Student: What surface does this minibinder cover on its target, a carbohydrate-binding domain-containing protein from Planctomycetota?

The target sequence is: MLDAICRRAFFQFELPVRFLVKAPRIDGDLRDWPRESLVPPLVELEGDDAFADVYWGWNDDGLFFACDVPNRKGPPKADADAWWKNDGVRICVDTRDARDVKRATRFCHFFYVLPVGGGPNRKAPLVGSHKMSRAKEPPPRCDLTLIKAAAHVERSAYQLEVFIPSACLNGWDPAEHPRIGIFYKIKDSGHGGQHLSVNDELGWNADPSTWATGVLVR

The starting binder is: MSIVEEAKKKQDEIIKRLEEADVFSEEGVEKVKEKIVKSMEGTPHFTINEDGLDYFIEIAKKEKEKENK

A model of the two together, with the target as the first chain:
Amino acid sequence: MLDAICRRAFFQFELPVRFLVKAPRIDGDLRDWPRESLVPPLVELEGDDAFADVYWGWNDDGLFFACDVPNRKGPPKADADAWWKNDGVRICVDTRDARDVKRATRFCHFFYVLPVGGGPNRKAPLVGSHKMSRAKEPPPRCDLTLIKAAAHVERSAYQLEVFIPSACLNGWDPAEHPRIGIFYKIKDSGHGGQHLSVNDELGWNADPSTWATGVLVR
Amino acid sequence: MSIVEEAKKKQDEIIKRLEEADVFSEEGVEKVKEKIVKSMEGTPHFTINEDGLDYFIEIAKKEKEKENK
Repeated sequence: MLDAICRRAFFQFELPVRFLVKAPRIDGDLRDWPRESLVPPLVELEGDDAFADVYWGWNDDGLFFACDVPNRKGPPKADADAWWKNDGVRICVDTRDARDVKRATRFCHFFYVLPVGGGPNRKAPLVGSHKMSRAKEPPPRCDLTLIKAAAHVERSAYQLEVFIPSACLNGWDPAEHPRIGIFYKIKDSGHGGQHLSVNDELGWNADPSTWATGVLVR
Repeated sequence: MSIVEEAKKKQDEIIKRLEEADVFSEEGVEKVKEKIVKSMEGTPHFTINEDGLDYFIEIAKKEKEKENK
């Protein structure tokens, strides 16, 4: 009866986001990420296999994200001009974790990071931001060059690391607002999609109330 | 027990409650919602998303209406 529906939508998840005592270098090497930063593979609630390992972390300078996407039939693809058609990740953050607001506010951020497709030869990571549909107010523009991204690209896998500084996270205040809304989607041409707290059926890309709560813990 | 294992267990419980509930009366809907919300007390990593629950109640109504035809 209810098997074909996004079952994660029953829940509001509250996930720890661990403080990183030693900030990882943003170089594509995930060996310096602690196991405690690993995000639970919530897609398994619908019986799907998680194809990627995903990490969240923070320190006083900002928010860190990483993923490891193994078992590909080839390197990540970035053939299309439109960013959303290429392999990569969406990272969404609400520095207020507003559970009763269905439209994005100035505290809601939508970044995209592709492991390839940037730079003059399209071989570097590509970082961008996306204006969320029907937003009440977009966040202040930030200098996207302050967002650090690095990828390690292999024949059948890639690893991606991202650092989003507090200057790009309007309202970032871990002391007063340790609860943040978080979401990710990995789009992968070989594996499909992997989403944090809901799938594409529930409008996560416009409705921040569908995101999980990340609890910034020391 | 992992967050995923706990959530799978609660999912199964919630689905069963919705299948057994009287979803055609306001009283039956409120009763099943109260039971589901209360069953989540003490879980440290997740709570009920009431908007999601309301959506699933509407789907349960539609499925039971099909069975009655």

Tutor: It covers a largely hydrophobic patch around target F10 and F11, flanked by L2, I5, F13 and L45. The binder's first and third helices lie against it, while a short strand and its adjoining loops form backbone hydrogen bonds with target F10, Q12 and E14. All structures and binding changes here are computed, with no measurement to confirm them.

Student: What does I3->F/E19->Y/E63->I do to the binder?

Tutor: Binder I3 grazes target F13, L15, P40 and L42, while E19 and E63 rest against target M1. The combination is predicted to weaken binding. F3 sits more firmly on its patch and I63 reaches target M1 and L2, but Y19 has no lasting contact and binder A7 loses target F11. Gains at the edges may not repay a loss at the centre.

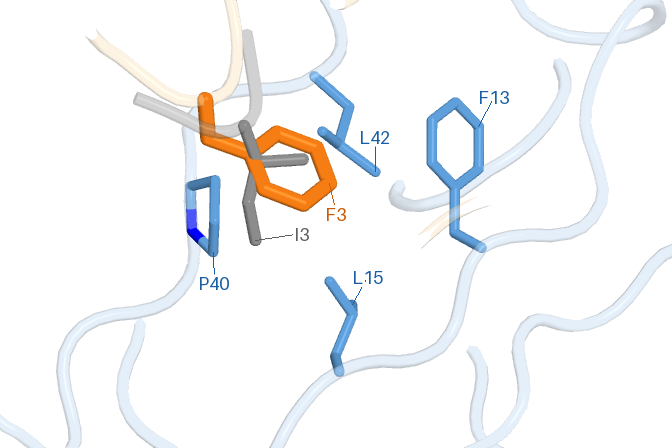
I3->F is shown with the old side chain gray, the new one orange, and target F13, L15, P40 and L42 blue. Each close-up shows one of several predicted models, with close polar atoms joined by dashes; a bond that most other predictions lack is treated as absent in the text.

Student: How about K8->N/L18->A/I48->R?

Tutor: In the first helix, K8 touches target E44 and L45, and L18 touches target F10; on the strand, I48 meets target F11. Predicted binding weakens sharply, and no reliable bound arrangement emerges. A charge beside the target's phenylalanines could be costly, though the three effects cannot be separated.

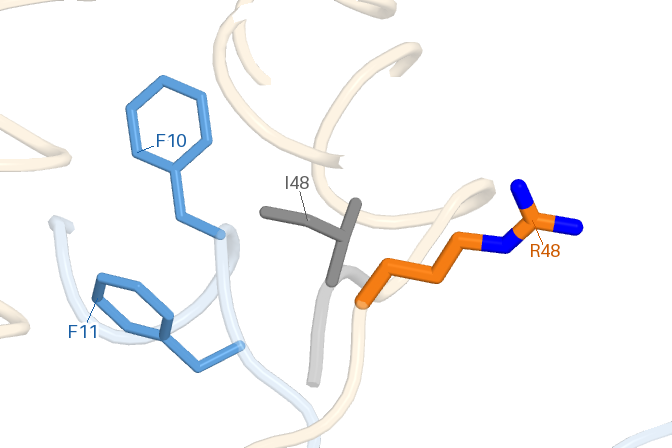
I48->R is shown with target F10 and F11.

Student: And F56->Y alone?

Tutor: F56, in the third helix, lies against target I5, A9 and F10. Binding is predicted to stay about the same. Tyrosine gives up A9 but hydrogen-bonds to the backbone of target C6 and R7, perhaps just repaying the cost of taking its hydroxyl out of water.

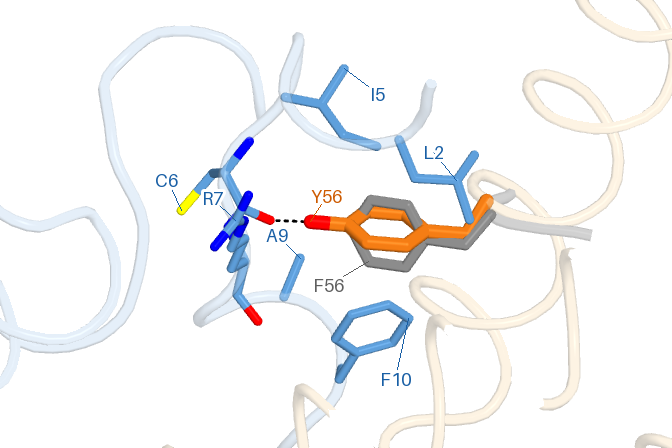
F56->Y is shown with target I5, C6, R7, A9 and F10.

Student: What happens with M40->E?

Tutor: M40 reaches from the second helix to target F11. This mutation is predicted to weaken binding. Glutamate loses the contact, probably because a carboxylate is a poor partner for an aromatic face that flexible, nonpolar methionine can cover.

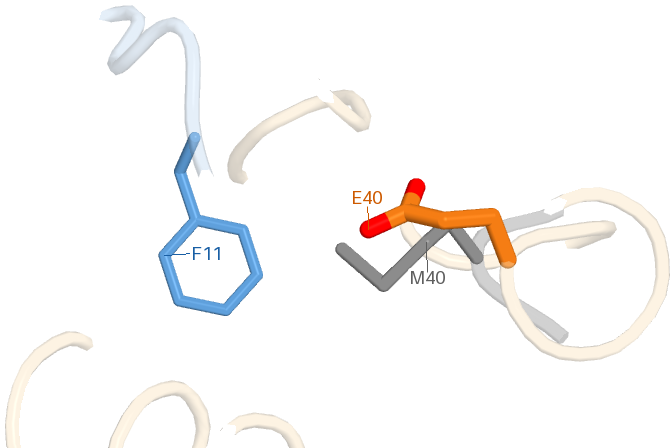
M40->E is shown with target F11.

Student: What about V4->L/K8->R in the first helix?

Tutor: V4 touches target P41, and K8 lies along target E44 and L45. Predicted binding is essentially unchanged. L4 spreads onto target L42, E44 and L45, and R8 forms a salt bridge with that E44, but binder Q11 loses target L45. The gains may be too exposed to count for much.

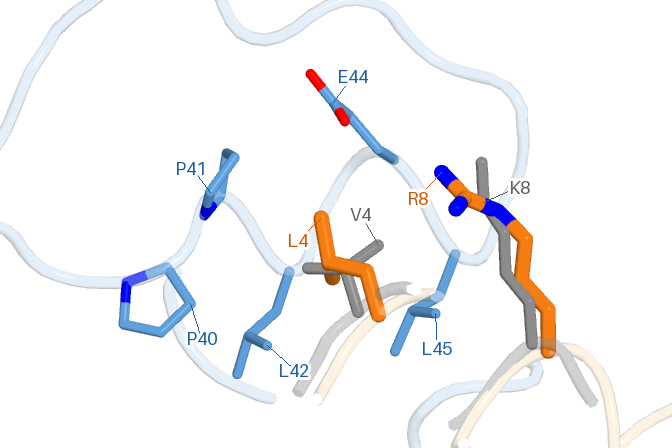
V4->L/K8->R is shown with target P41, L42, E44 and L45.

Student: And Y55->F/F56->M/A60->V in the third helix?

Tutor: Y55 brushes target I5, A60 brushes target M1, and F56 covers target I5, A9 and F10. No real shift in binding is predicted. F55 reaches target L202 and V60 meets target L2, while M56 loses target A9, so the nonpolar contacts may roughly balance.

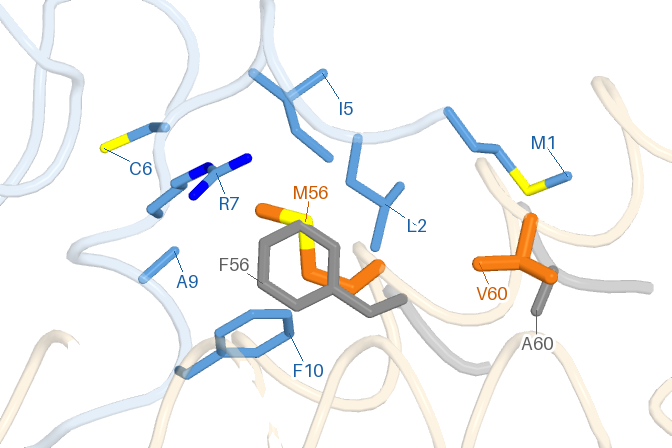
F56->M/A60->V is shown with target M1, L2, I5, A9 and F10.

Student: How does V4->T/I48->A/E63->S fare?

Tutor: The original residues touch target P41, F11 and M1, respectively. This design is predicted to weaken binding greatly, and it has no dependable placement on the target. Shrinking I48 plausibly removes hydrophobic support from the strand, though the other mutations may contribute.

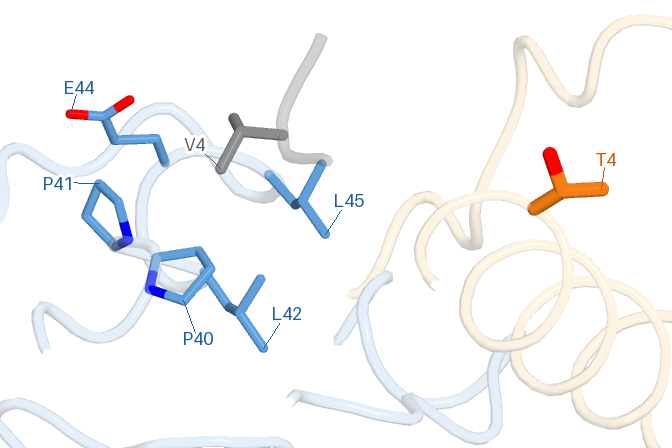
V4->T, overlaid on the earlier design's pose, is shown with target P40, P41, L42, E44 and L45.

Student: What about F46->L/I48->T on the strand?

Tutor: Both residues contact target F11, and F46 also meets target F13. Weaker binding is predicted. L46 keeps both partners, but T48 only skims target F10, and binder N49 loses its hold on target F11. The smaller, more polar threonine may leave that ring poorly covered, although neither mutation is seen alone.

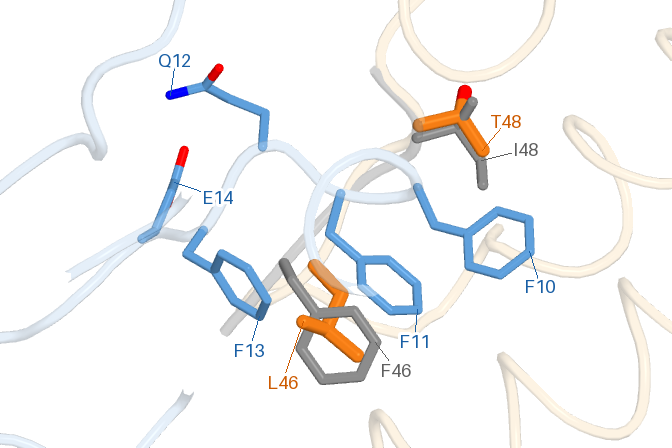
F46->L/I48->T is shown with target F10, F11, Q12, F13 and E14.

Student: What comes of Q11->L/L18->F/D51->E?

Tutor: Binder Q11 touches target R7, F11 and L45, L18 touches target F10, and D51 pairs with target K102. Modelled binding holds about level. L11 trades target L45 for F10 and E51 keeps the salt bridge, but binder F18 and I15 both lack contact with F10. Coverage seems to be redistributed without growing.

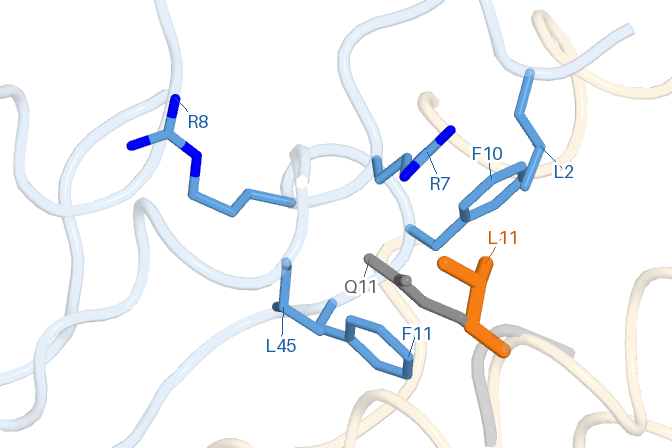
Q11->L is shown with target R7, F10, F11 and L45.

Student: And Q11->M/I15->E/L18->M?

Tutor: Q11 and L18 start with those same contacts, and I15 lies between them against target L2, R7 and F10. Again, the prediction is little change in binding. M11 picks up target F10 and E15 forms a salt bridge with target R7, while positions 15 and 18 let go of F10. These exchanges may cancel, and the starting binder remains the best design so far.

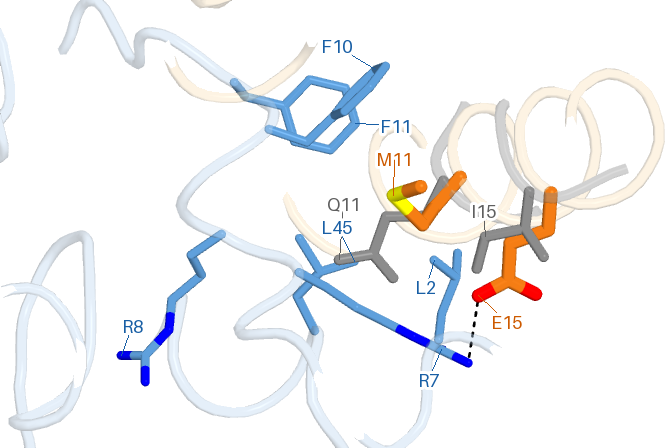
Q11->M/I15->E is shown with target L2, R7, F10 and F11.

Student: What does P44->E do?

Tutor: Binder P44 sits in the loop before the strand, with no persistent target contact. The mutation is predicted to strengthen binding, making this the best design so far. The glutamate has no lasting contact either, but neighbouring H45 gains a hydrogen bond to the backbone of target E14. Removing proline's constraint may let the loop settle more favourably.

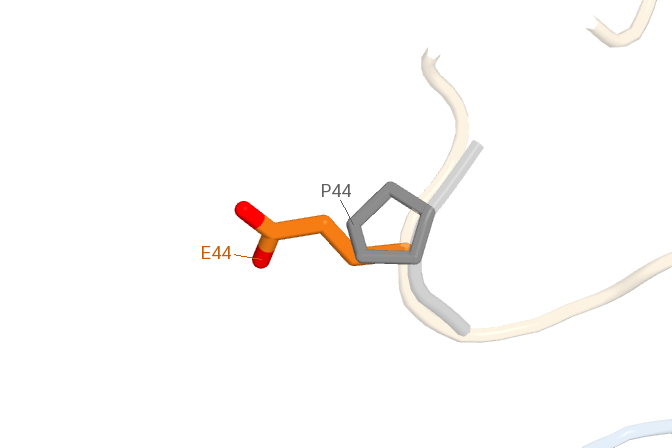
P44->E is shown, with no target residue near enough to draw.

Student: With that carried forward, what about K8->A/I14->H?

Tutor: K8 meets target E44 and L45, and I14 sits against both target F10 and F11. A large loss of binding is predicted, with no trustworthy complex to inspect. Polar histidine probably suits this hydrophobic centre poorly, but trimming K8 could also matter.

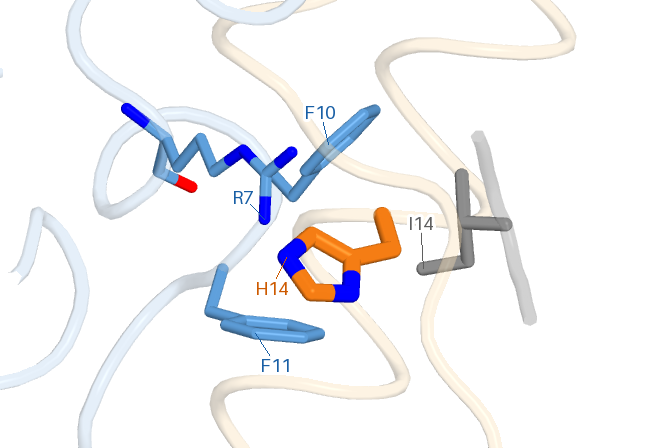
I14->H, overlaid on the earlier design's pose, is shown with target R7, F10 and F11.

Student: How about I48->L/G52->F?

Tutor: I48 contacts target F11, while G52, early in the third helix, scarcely reaches target A9. The pair is predicted to strengthen binding, and both mutations join the best design so far. F52 covers target I5, A9 and F10, and binder N49 gains a hydrogen bond to the A9 backbone, though L48 only grazes F10. The ring likely fills space that glycine leaves empty, but leucine's share is unresolved.

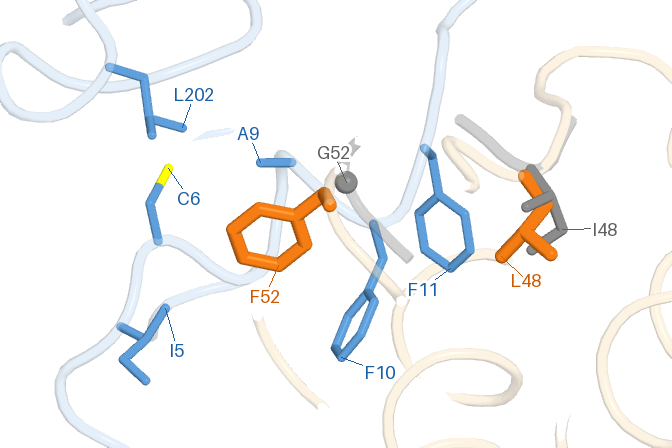
I48->L/G52->F is shown with target I5, A9, F10 and F11.

Student: And K66->E?

Tutor: K66, near the end of the third helix, has no regular partner on the target. Reversing its charge leaves predicted binding much the same. Glutamate finds no partner either, which probably explains the indifference, and lysine stays.

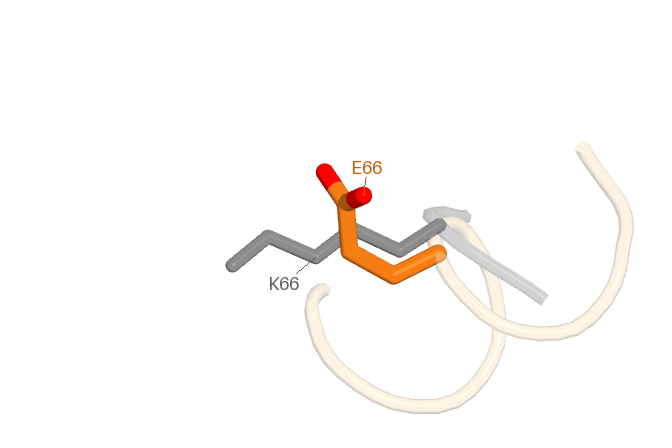
K66->E is shown, with no target residue near enough to draw.

Student: What happens with T47->N/F56->Y/A60->L?

Tutor: T47 pairs backbone to backbone with target Q12, F56 now touches target L2, I5 and F10, and A60 just reaches that L2. Stronger binding is predicted, so all three enter the best design so far. N47 keeps the pairing and adds a hydrogen bond to target E14, while Y56 and L60 keep their predecessors' contacts. The new bond is a plausible cause, though no design isolates it.

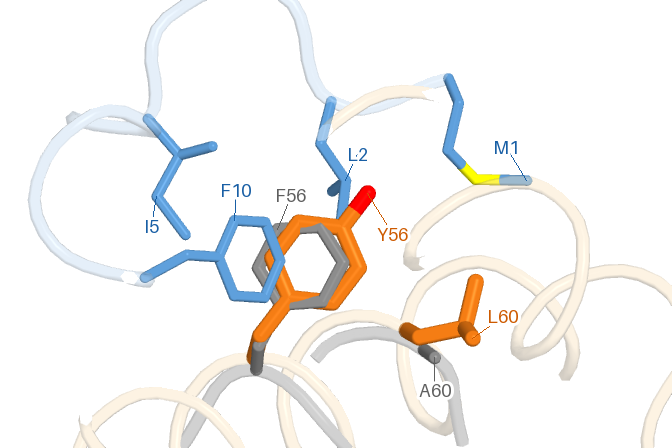
F56->Y/A60->L is shown with target M1, L2, I5 and F10.

Student: What about L48->K/E63->L?

Tutor: L48 lightly touches target F10 and F11, and E63 rests on target L2. Together these mutations are predicted to weaken binding severely. K48 skims target F10 and Q12, L63 meets target M1 and L2, and binder I59 loses that L2. These modest shifts hardly explain so large a drop; placing a charge beside the aromatic patch may be the greater cost.

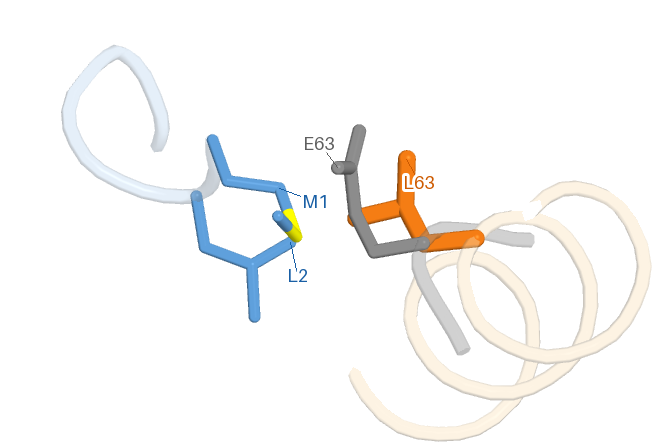
E63->L is shown with target M1 and L2.

Student: And F52->I?

Tutor: F52 spans target I5, A9 and F10. Isoleucine is predicted to weaken binding. It loses I5, and although binder Y56 gains a hydrogen bond to the backbone of target L2, binder N49 loses its bond to target A9 and its contact with target F11. The shorter, branched side chain apparently cannot fill the space as the ring does.

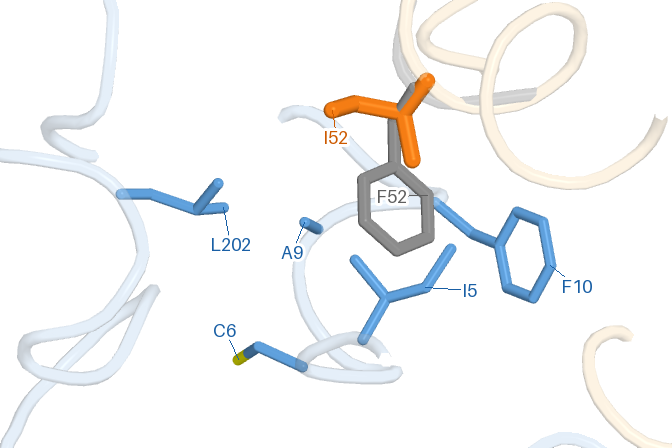
F52->I is shown with target I5, C6, A9, F10 and L202.

Student: Which design comes out best overall?

Tutor: The one carrying P44->E/T47->N/I48->L/G52->F/F56->Y/A60->L. It is predicted to bind far more strongly than the starting binder, and its interface is modelled with confidence.

Its sequence is: MSIVEEAKKKQDEIIKRLEEADVFSEEGVEKVKEKIVKSMEGTEHFNLNEDFLDYYIEILKKEKEKENK

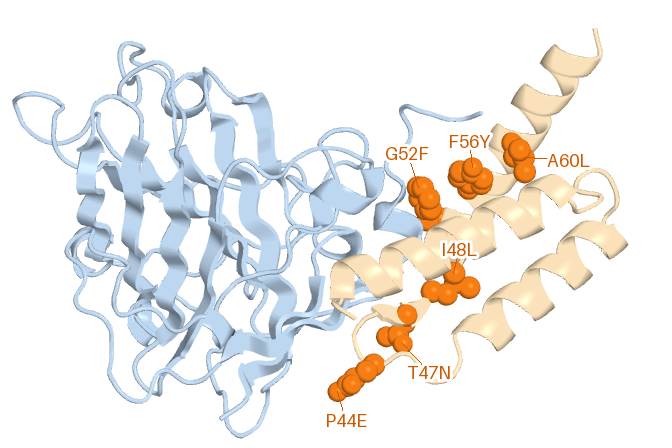
The final complex is shown with the target pale blue, the binder pale orange, and side chains that differ from the start as orange spheres.

Student: So what does this target want from a binder?

Tutor: The predictions favor a nonpolar cover over target F10 and F11, supplied by binder A7, I14, I15, M40 and F46. They favor a large aromatic side chain at binder position 52, reaching target I5, A9 and F10, with Y56 and I59 extending the cover to target L2. Position 56 also tolerates phenylalanine or methionine.

Alongside, binder H45, N47 and N49 pair with the target backbone. Glutamate is preferred to proline at binder position 44, and an asparagine able to reach target E14 may help at 47. Position 48 appears to need leucine or isoleucine despite its light final contact: every design with a charged, polar or small residue there fares worse, though each carries other mutations.

The predictions argue against a charge at binder position 40 and, less certainly, a polar residue at 14. Designs that add salt bridges or hydrophobic contacts only around the rim show no predicted gain, so covering the aromatic centre and preserving the backbone pairing come first.